Interviewer: The target is prefoldin subunit beta: MSGEEISPQLQDQINRLQQARAQLQMISQQRQQVEIQLKETEEALKEIEAVTEKTPIYKSIGALLIKTKGKSDIKKELASTKESLELRKTTLEKQEGRSRERLTELQSKVESSLKLAGGTGPLNG

The starting design is a 69-residue minibinder: SDEDEEEMRKLMKRFKAILKQLMKKAGDDEKRRKILRLAEKLMRKARNAKSFLSAFIDFLVDAQAVLNQ

Here is the predicted structure of the unmutated complex.
């Protein structure tokens, strides 16, 4: 009968767990966006290899097609973009790993709290 | 086993108490319906004490998000 309420300690643990889940979701979404951009950049690098040095190359900026400087320059630009995206991907993967570890820790704490007799006052160890 | 059954009983008792508290805090029928659907989801996922505990945590996080809407 007594102890129907969520203790202040359990409520704090649930709040922290919710925040950790939201953070992990946000980081995962950012990583997915970087992976899409990386895949697009890699496809562009693959397609540019089939183009000769004399072939005019155009970049789409909104409604405009703008002639670029040529195959050699655009390859360098794409390679630089790829390298930047790979670094961002690695950083986000590390952040995702740390966030997952924190989530696991918080989940274990909540599990312990739920397995203790939770109907009477606080049980401090 | 008897140990699993007793742990399930304790967890179920705690879950029922917390569900009652959350239903009182909900404030409107839409939130109450959402919390009840979350409780039903927990009951479908729980097959033993371990899976009940995992589903219970999911329930607590999701129910709190409903209350904060």
């Amino acid at each position: 009968m007594s102890g129907e309420e969520i203790s202040p300690q359990l409520q704090d643990q649930i709040n922290r767990l919710q925040q950790a889940r939201a953070q992990l979701q946000m980081i995962s979404q950012q990583r997915q966006q970087v992976e899409i951009q990386l895949k697009e950049t890699e496809e562009a690098l693959k397609e540019i290899e089939a183009v000769t040095e004399k072939t005019p190359i155009y970049k789409s900026i909104g409604a405009l097609l703008i002639k670029t400087k040529g195959k050699s320059d655009i390859k360098k630009e794409l390679a630089s973009t790829k390298e930047s995206l790979e670094l961002r991907k690695t950083t986000l993967e590390k952040q995702e790993g740390r966030s997952r570890e924190r989530l696991t820790e918080l989940q274990s704490k909540v599990e312990s709290s739920l397995k203790l007799a939770g109907g009477t006052g606080p049980l401090n160890g | 086993s008897d140990e699993d059954e007793e742990e399930m009983r304790k967890l179920m008792k705690r879950f029922k108490a917390i569900l009652k508290q959350l239903m009182k805090k909900a404030g409107d029928d839409e939130k109450r319906r959402k919390i009840l659907r979350l409780a039903e989801k927990l009951m479908r996922k729980a097959r033993n004490a371990k899976s009940f505990l995992s589903a219970f945590i999911d329930f607590l996080v999701d129910a709190q998000a409903v209350l904060n809407q």

Where do they meet?

Designer: The binder's third helix lies against two helical stretches of the target, one carrying I14, L17, Q18 and R21, the other Q107, V110, E111, L114 and K115. Its first helix meets the target's loop at E5 and I6. Every structure and binding outcome here is computed rather than measured.

Interviewer: The first round changes the binder's third helix: V to A at position 61 and A to P at position 65. What happens?

Designer: V61 rests against target L17, Q18 and R21, while A65 grazes Q18. Predicted affinity falls, and no reliable pose emerges. Alanine may leave a gap and proline may disrupt the helix, but their effects aren't separated. The starting design remains the baseline, our best so far.

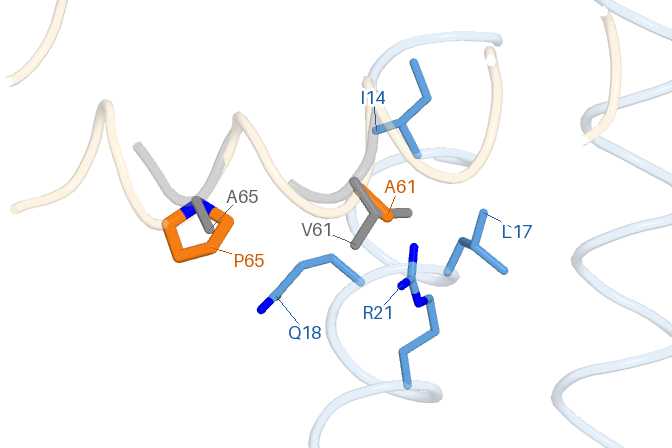
V to A at position 61 and A to P at position 65, with old side chains gray, new ones orange, and target I14, L17, Q18 and R21 blue. Dashes in these pictures mark polar contacts in a single prediction; some don't hold up in repeat predictions, and the text doesn't count them.

Interviewer: What about L to V at position 60?

Designer: L60 bridges target I14 and L114. Predicted affinity holds about level, so the baseline stays. Valine reaches both partners, which may explain the tolerance. Binder K13 and R14 also gain contacts with target E4, without evident benefit.

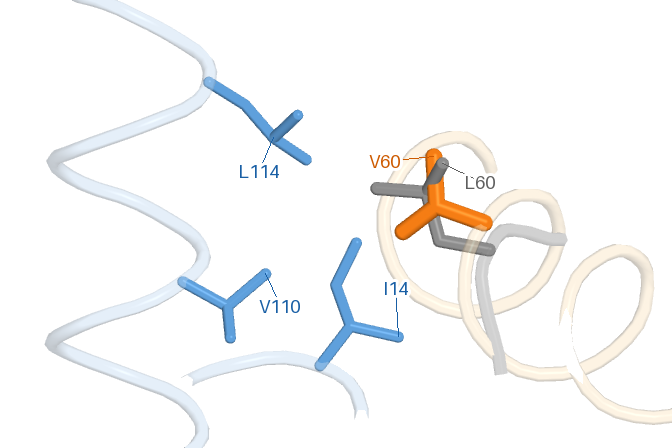
L to V at position 60, with target I14, V110 and L114.

Interviewer: And R to S at position 14, with D to E at position 58?

Designer: R14, in the first helix, brushes target L10, S113, L114, A117 and G118, and D58 forms a salt bridge with target R21. Predicted affinity falls sharply, and the binder can't be placed reliably. Glutamate keeps the charge, so its extra length or the loss of arginine could be responsible.

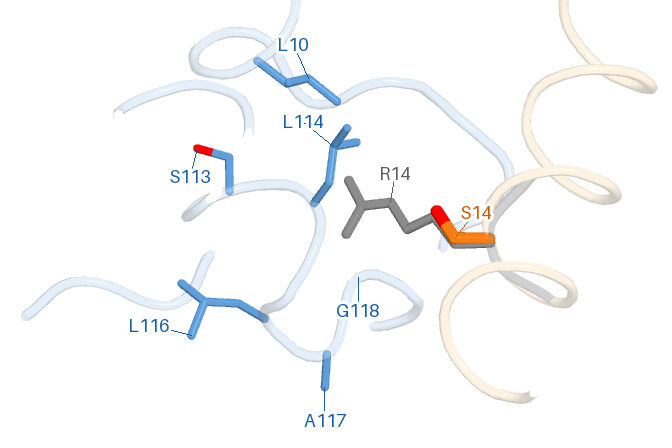
R to S at position 14, overlaid on the earlier pose, with target S113, L114 and A117.

Interviewer: How does I to V at position 57 fare?

Designer: I57 sits against target Q107, V110 and E111. Predicted affinity rises, making this the baseline. Valine keeps the same partners, so the contacts don't explain the gain; perhaps the smaller branched side chain fits more comfortably.

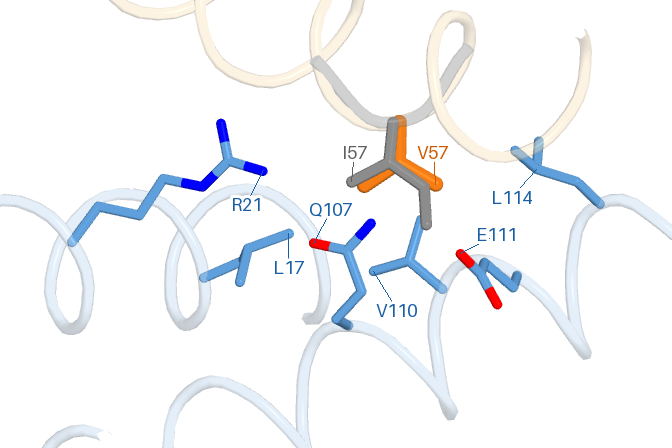
I to V at position 57, with target Q107, V110 and E111.

Interviewer: With V57 carried forward, what does L to M at position 11 do?

Designer: L11 leans on target L114 from the first helix. There is little change in predicted affinity, and leucine stays. Methionine makes no lasting contact, suggesting this one is dispensable.

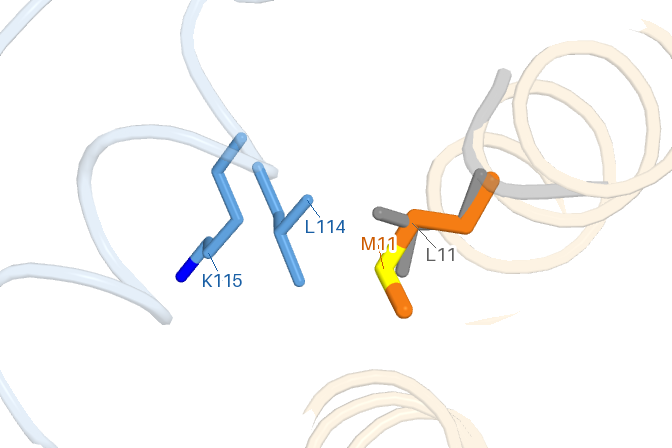
L to M at position 11, with target L114 and K115.

Interviewer: The next round pairs R to Y at position 14 with F to Y at position 56.

Designer: R14 now touches target E4 and L114 and hydrogen-bonds to the backbone of S113 and L114. Binder F56 also meets L114. Predicted affinity falls. Y14 lies against target G3 and A117 without those bonds, Y56 keeps L114, and binder K10 gains a bond to target G119's backbone. Losing arginine's bonds may hurt, as might burying a hydroxyl at 56.

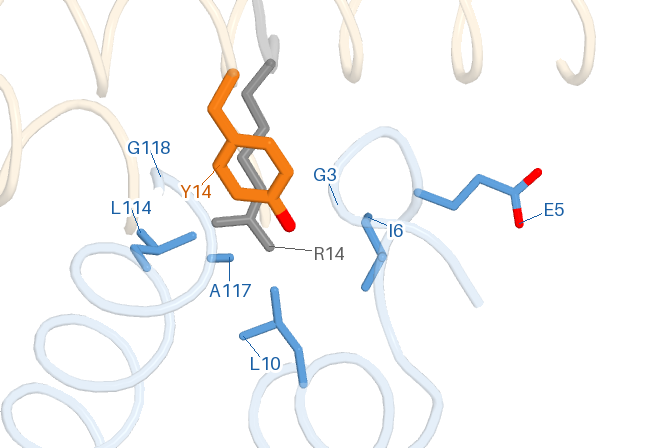
R to Y at position 14, with target G3, L114 and A117.

Interviewer: What of L to M at position 22?

Designer: L22, in the first helix, only skims target I6. Predicted affinity is essentially unchanged, and the baseline stands. Methionine skims I6 too, so the position seems peripheral.

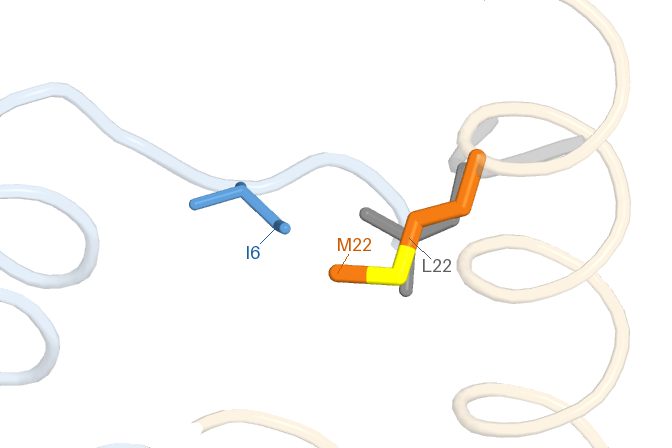
L to M at position 22, with target I6.

Interviewer: Then K to F at position 25, plus L to F at position 53?

Designer: K25 lightly touches target Q11, while L53, in the third helix, nestles among target E111, L114 and K115. Predicted affinity falls steeply, with no dependable pose. A ring may crowd position 53, though replacing charged K25 with a hydrophobe could also matter.

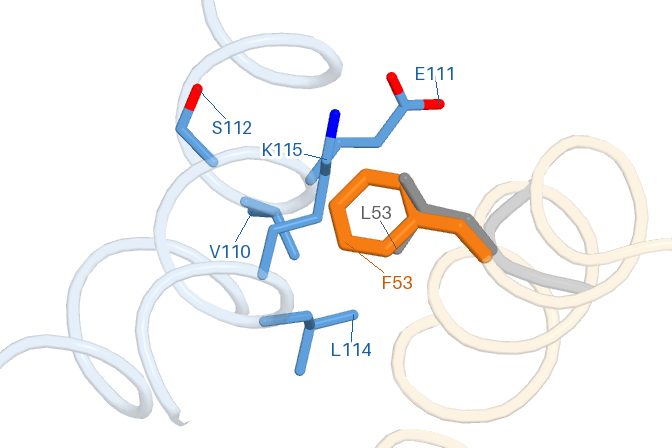
L to F at position 53, overlaid on the earlier pose, with target E111, L114 and K115.

Interviewer: How about L to T at position 11 and K to S at position 13?

Designer: L11 contacts target L114, and K13 makes a salt bridge with target E4. Predicted affinity hardly moves, and neither mutation is kept. Neither new residue holds a steady contact. The salt bridge may be worth little, as is common where water competes for the charges.

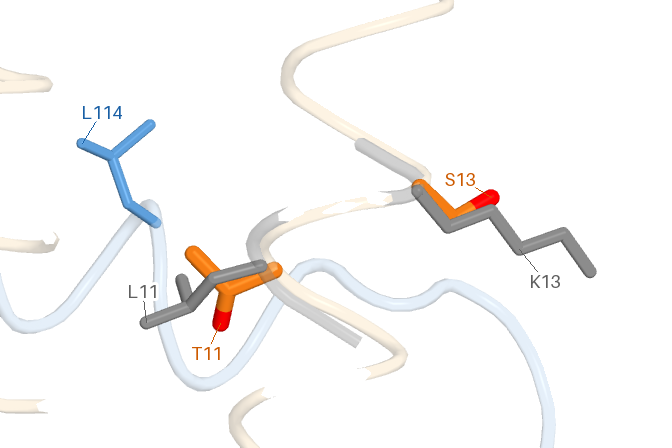
L to T at position 11 and K to S at position 13, with target L114 and the old binder overlaid on the new pose.

Interviewer: Next come L to I at position 53 and V to Q at position 57.

Designer: Together, L53 and V57 cover target Q107, V110, E111, L114 and K115. A large fall in predicted affinity follows, leaving the pose uncertain. Isoleucine branches closer to the backbone and glutamine is longer and polar, so either could spoil this hydrophobic packing.

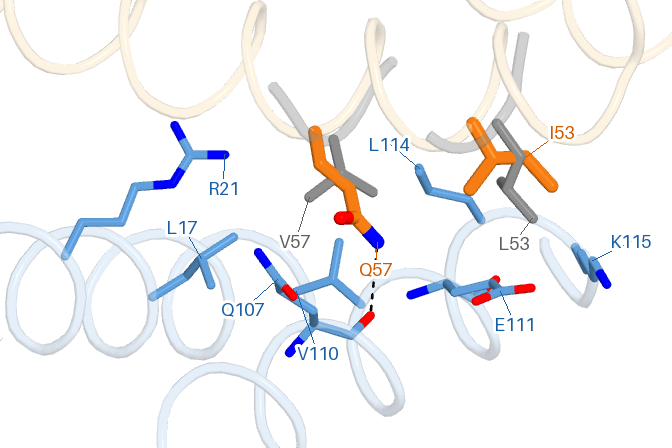
L to I at position 53 and V to Q at position 57, with target V110, E111 and L114.

Interviewer: And A to N at position 17?

Designer: A17 touches target E4 from the first helix. Predicted affinity stays about the same, so alanine remains. Asparagine touches target E5 instead; the loop may accommodate either side chain.

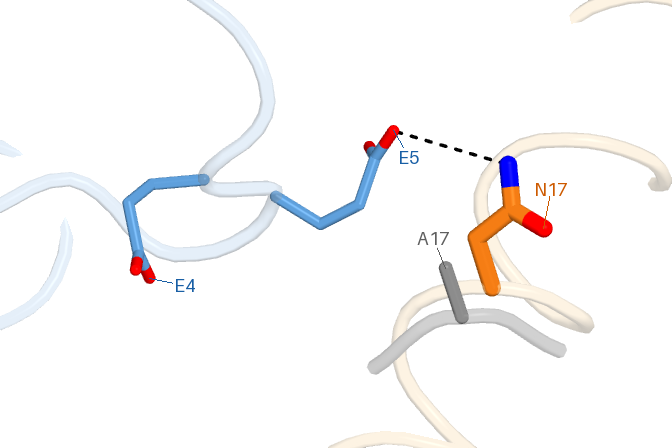
A to N at position 17, with target E4 and E5.

Interviewer: What follows from F to Y at position 56 with V to L at position 61?

Designer: F56 meets target L114, and V61 meets L17, Q18 and R21. Predicted affinity falls a long way, and there is no trustworthy pose. Leucine may be too bulky, or the hydroxyl unwelcome. Both positions figure in earlier losses, but never alone.

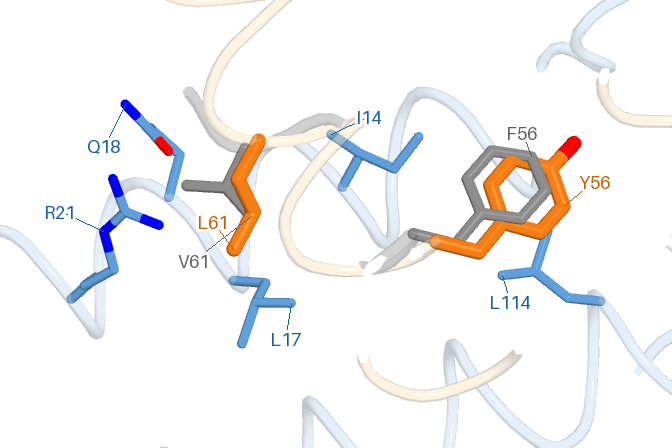
F to Y at position 56 and V to L at position 61, with target L17, Q18, R21 and L114.

Interviewer: What about L to Q at position 53 by itself?

Designer: L53 lies against target E111, L114 and K115. With this mutation, predicted affinity falls. Glutamine keeps E111 and K115, even hydrogen-bonding to E111's backbone, but loses L114. The new bond apparently can't replace that hydrophobic contact.

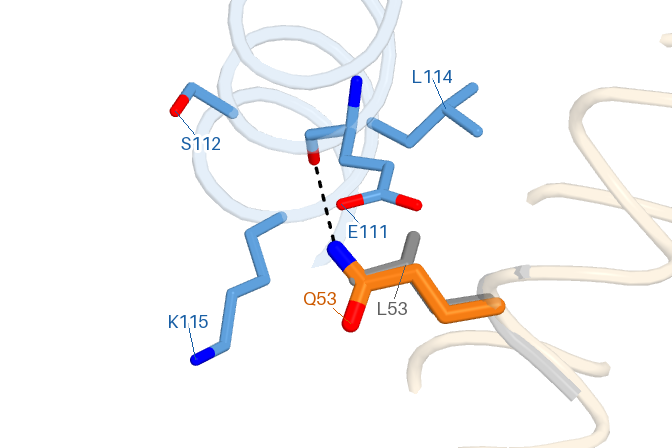
L to Q at position 53, with target E111, L114 and K115.

Interviewer: Near the third helix's end, this round brings A to Q at position 65 and N to Q at position 68.

Designer: Both old residues scarcely reach target Q18. Predicted affinity rises, and both mutations join the baseline. Q65 now rests against Q18, and Q68 hydrogen-bonds to it. Binder Q21 also gains a bond to target E5's backbone. Longer reach probably helps, though neither mutation can take sole credit.

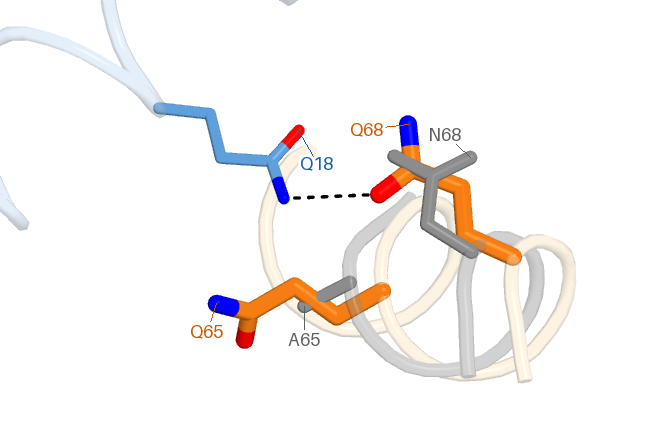
A to Q at position 65 and N to Q at position 68, with target Q18.

Interviewer: From there, Q to E at position 21 and Q to N at position 64?

Designer: Binder Q21 has that bond to E5, while Q64 hydrogen-bonds to target Q11, N15 and Q18 and touches I14. Predicted affinity rises again, so both are carried forward. N64 keeps the same partners. E21 keeps the backbone bond and adds packing against target G3 and E5, although it sits near E5's like charge, and binder Q65 loses its packing on Q18. The added loop contact or the shorter amide may outweigh those costs.

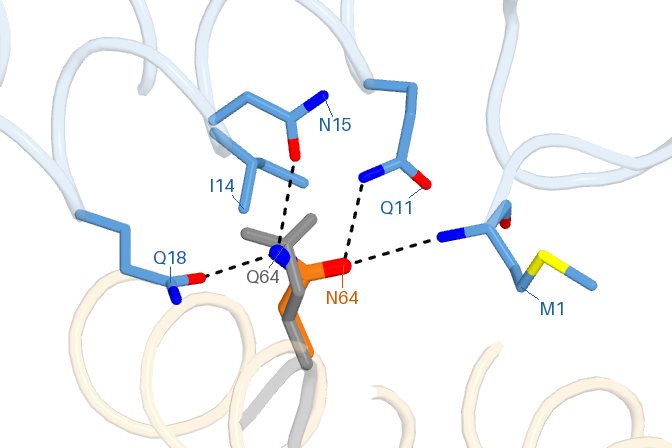
Q to N at position 64, with target Q11, I14, N15 and Q18.

Interviewer: What do R to H at position 14 and L to P at position 53 give?

Designer: R14 bonds to the backbone of target S113 and L114 and touches L114 and A117; L53 meets E111, L114 and K115. The result is a fall in predicted affinity. H14 adds contact with target G118 but loses the S113 bond, and P53 loses L114. Either loss could matter, as could proline's strain on a helix.

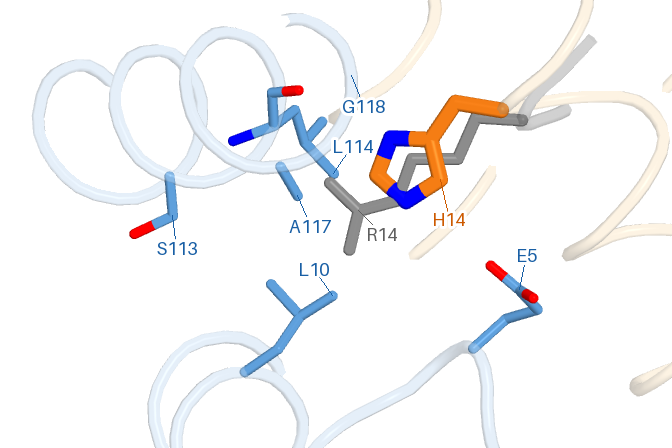
R to H at position 14, with target S113, L114, A117 and G118.

Interviewer: And R to W at position 14, with N to Q at position 64?

Designer: R14 starts with those same contacts, and N64 bonds to target Q11, N15 and Q18 while touching I14. Predicted affinity falls heavily. W14 lies against target G3, E4 and A117 without the backbone bonds. Q64 keeps its bonds but loses I14, and binder A17 loses target E5. Tryptophan plausibly can't replace arginine's hydrogen bonding, though the reversal at 64 may contribute.

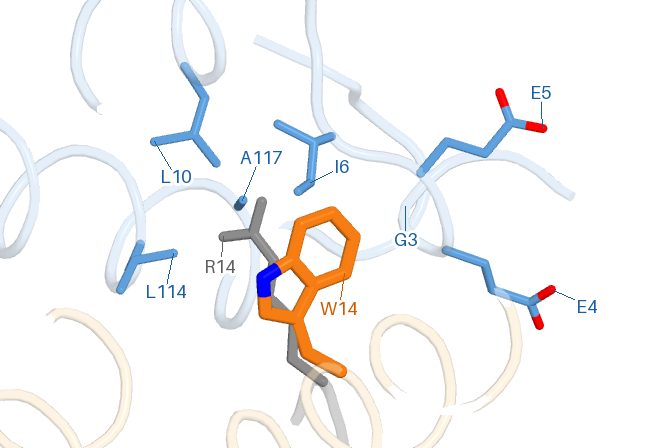
R to W at position 14, with target G3, E4, L114 and A117.

Interviewer: Which design is best overall?

Designer: The one carrying E21, V57, N64, Q65 and Q68, with predicted affinity far above the start: SDEDEEEMRKLMKRFKAILKELMKKAGDDEKRRKILRLAEKLMRKARNAKSFLSAFVDFLVDANQVLQQ

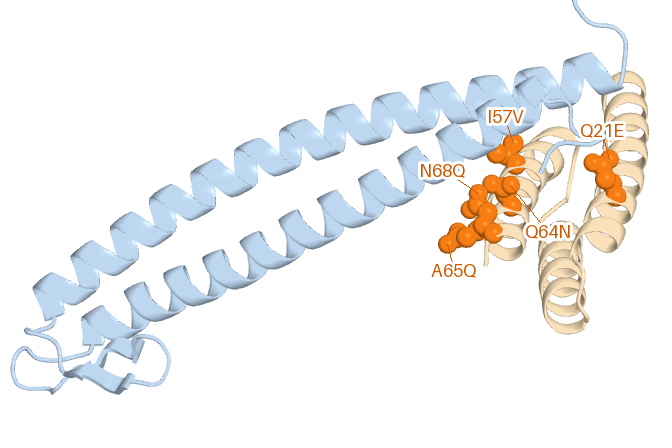
The final complex, with the target pale blue, the binder pale orange and side chains that differ from the start as orange spheres.

Interviewer: So what does this target want from a binder?

Designer: The predictions favor a closely fitted hydrophobic face on the binder's third helix: L53, F56 and L60 around target L114, V57 against V110, and V61 against L17. Single mutations support leucine over glutamine at 53 and valine over isoleucine at 57, while 60 tolerates valine.

Around that face they favor polar partners, though this evidence comes from paired mutations. Binder D58 pairs with target R21, amides at 64 and 68 bond to the target's Q11, N15 and Q18 patch, and binder R14 holds the backbone of target S113 and L114. Binder A17, I18, E21 and K25 line the target's N-terminal loop.

The mutations tried at binder positions 11, 13, 17 and 22 make little predicted difference. The predictions disfavor designs with proline in the third helix or with replacements for R14 or L53 and, less certainly, those with Y56, Q57, E58 or a resized side chain at 61.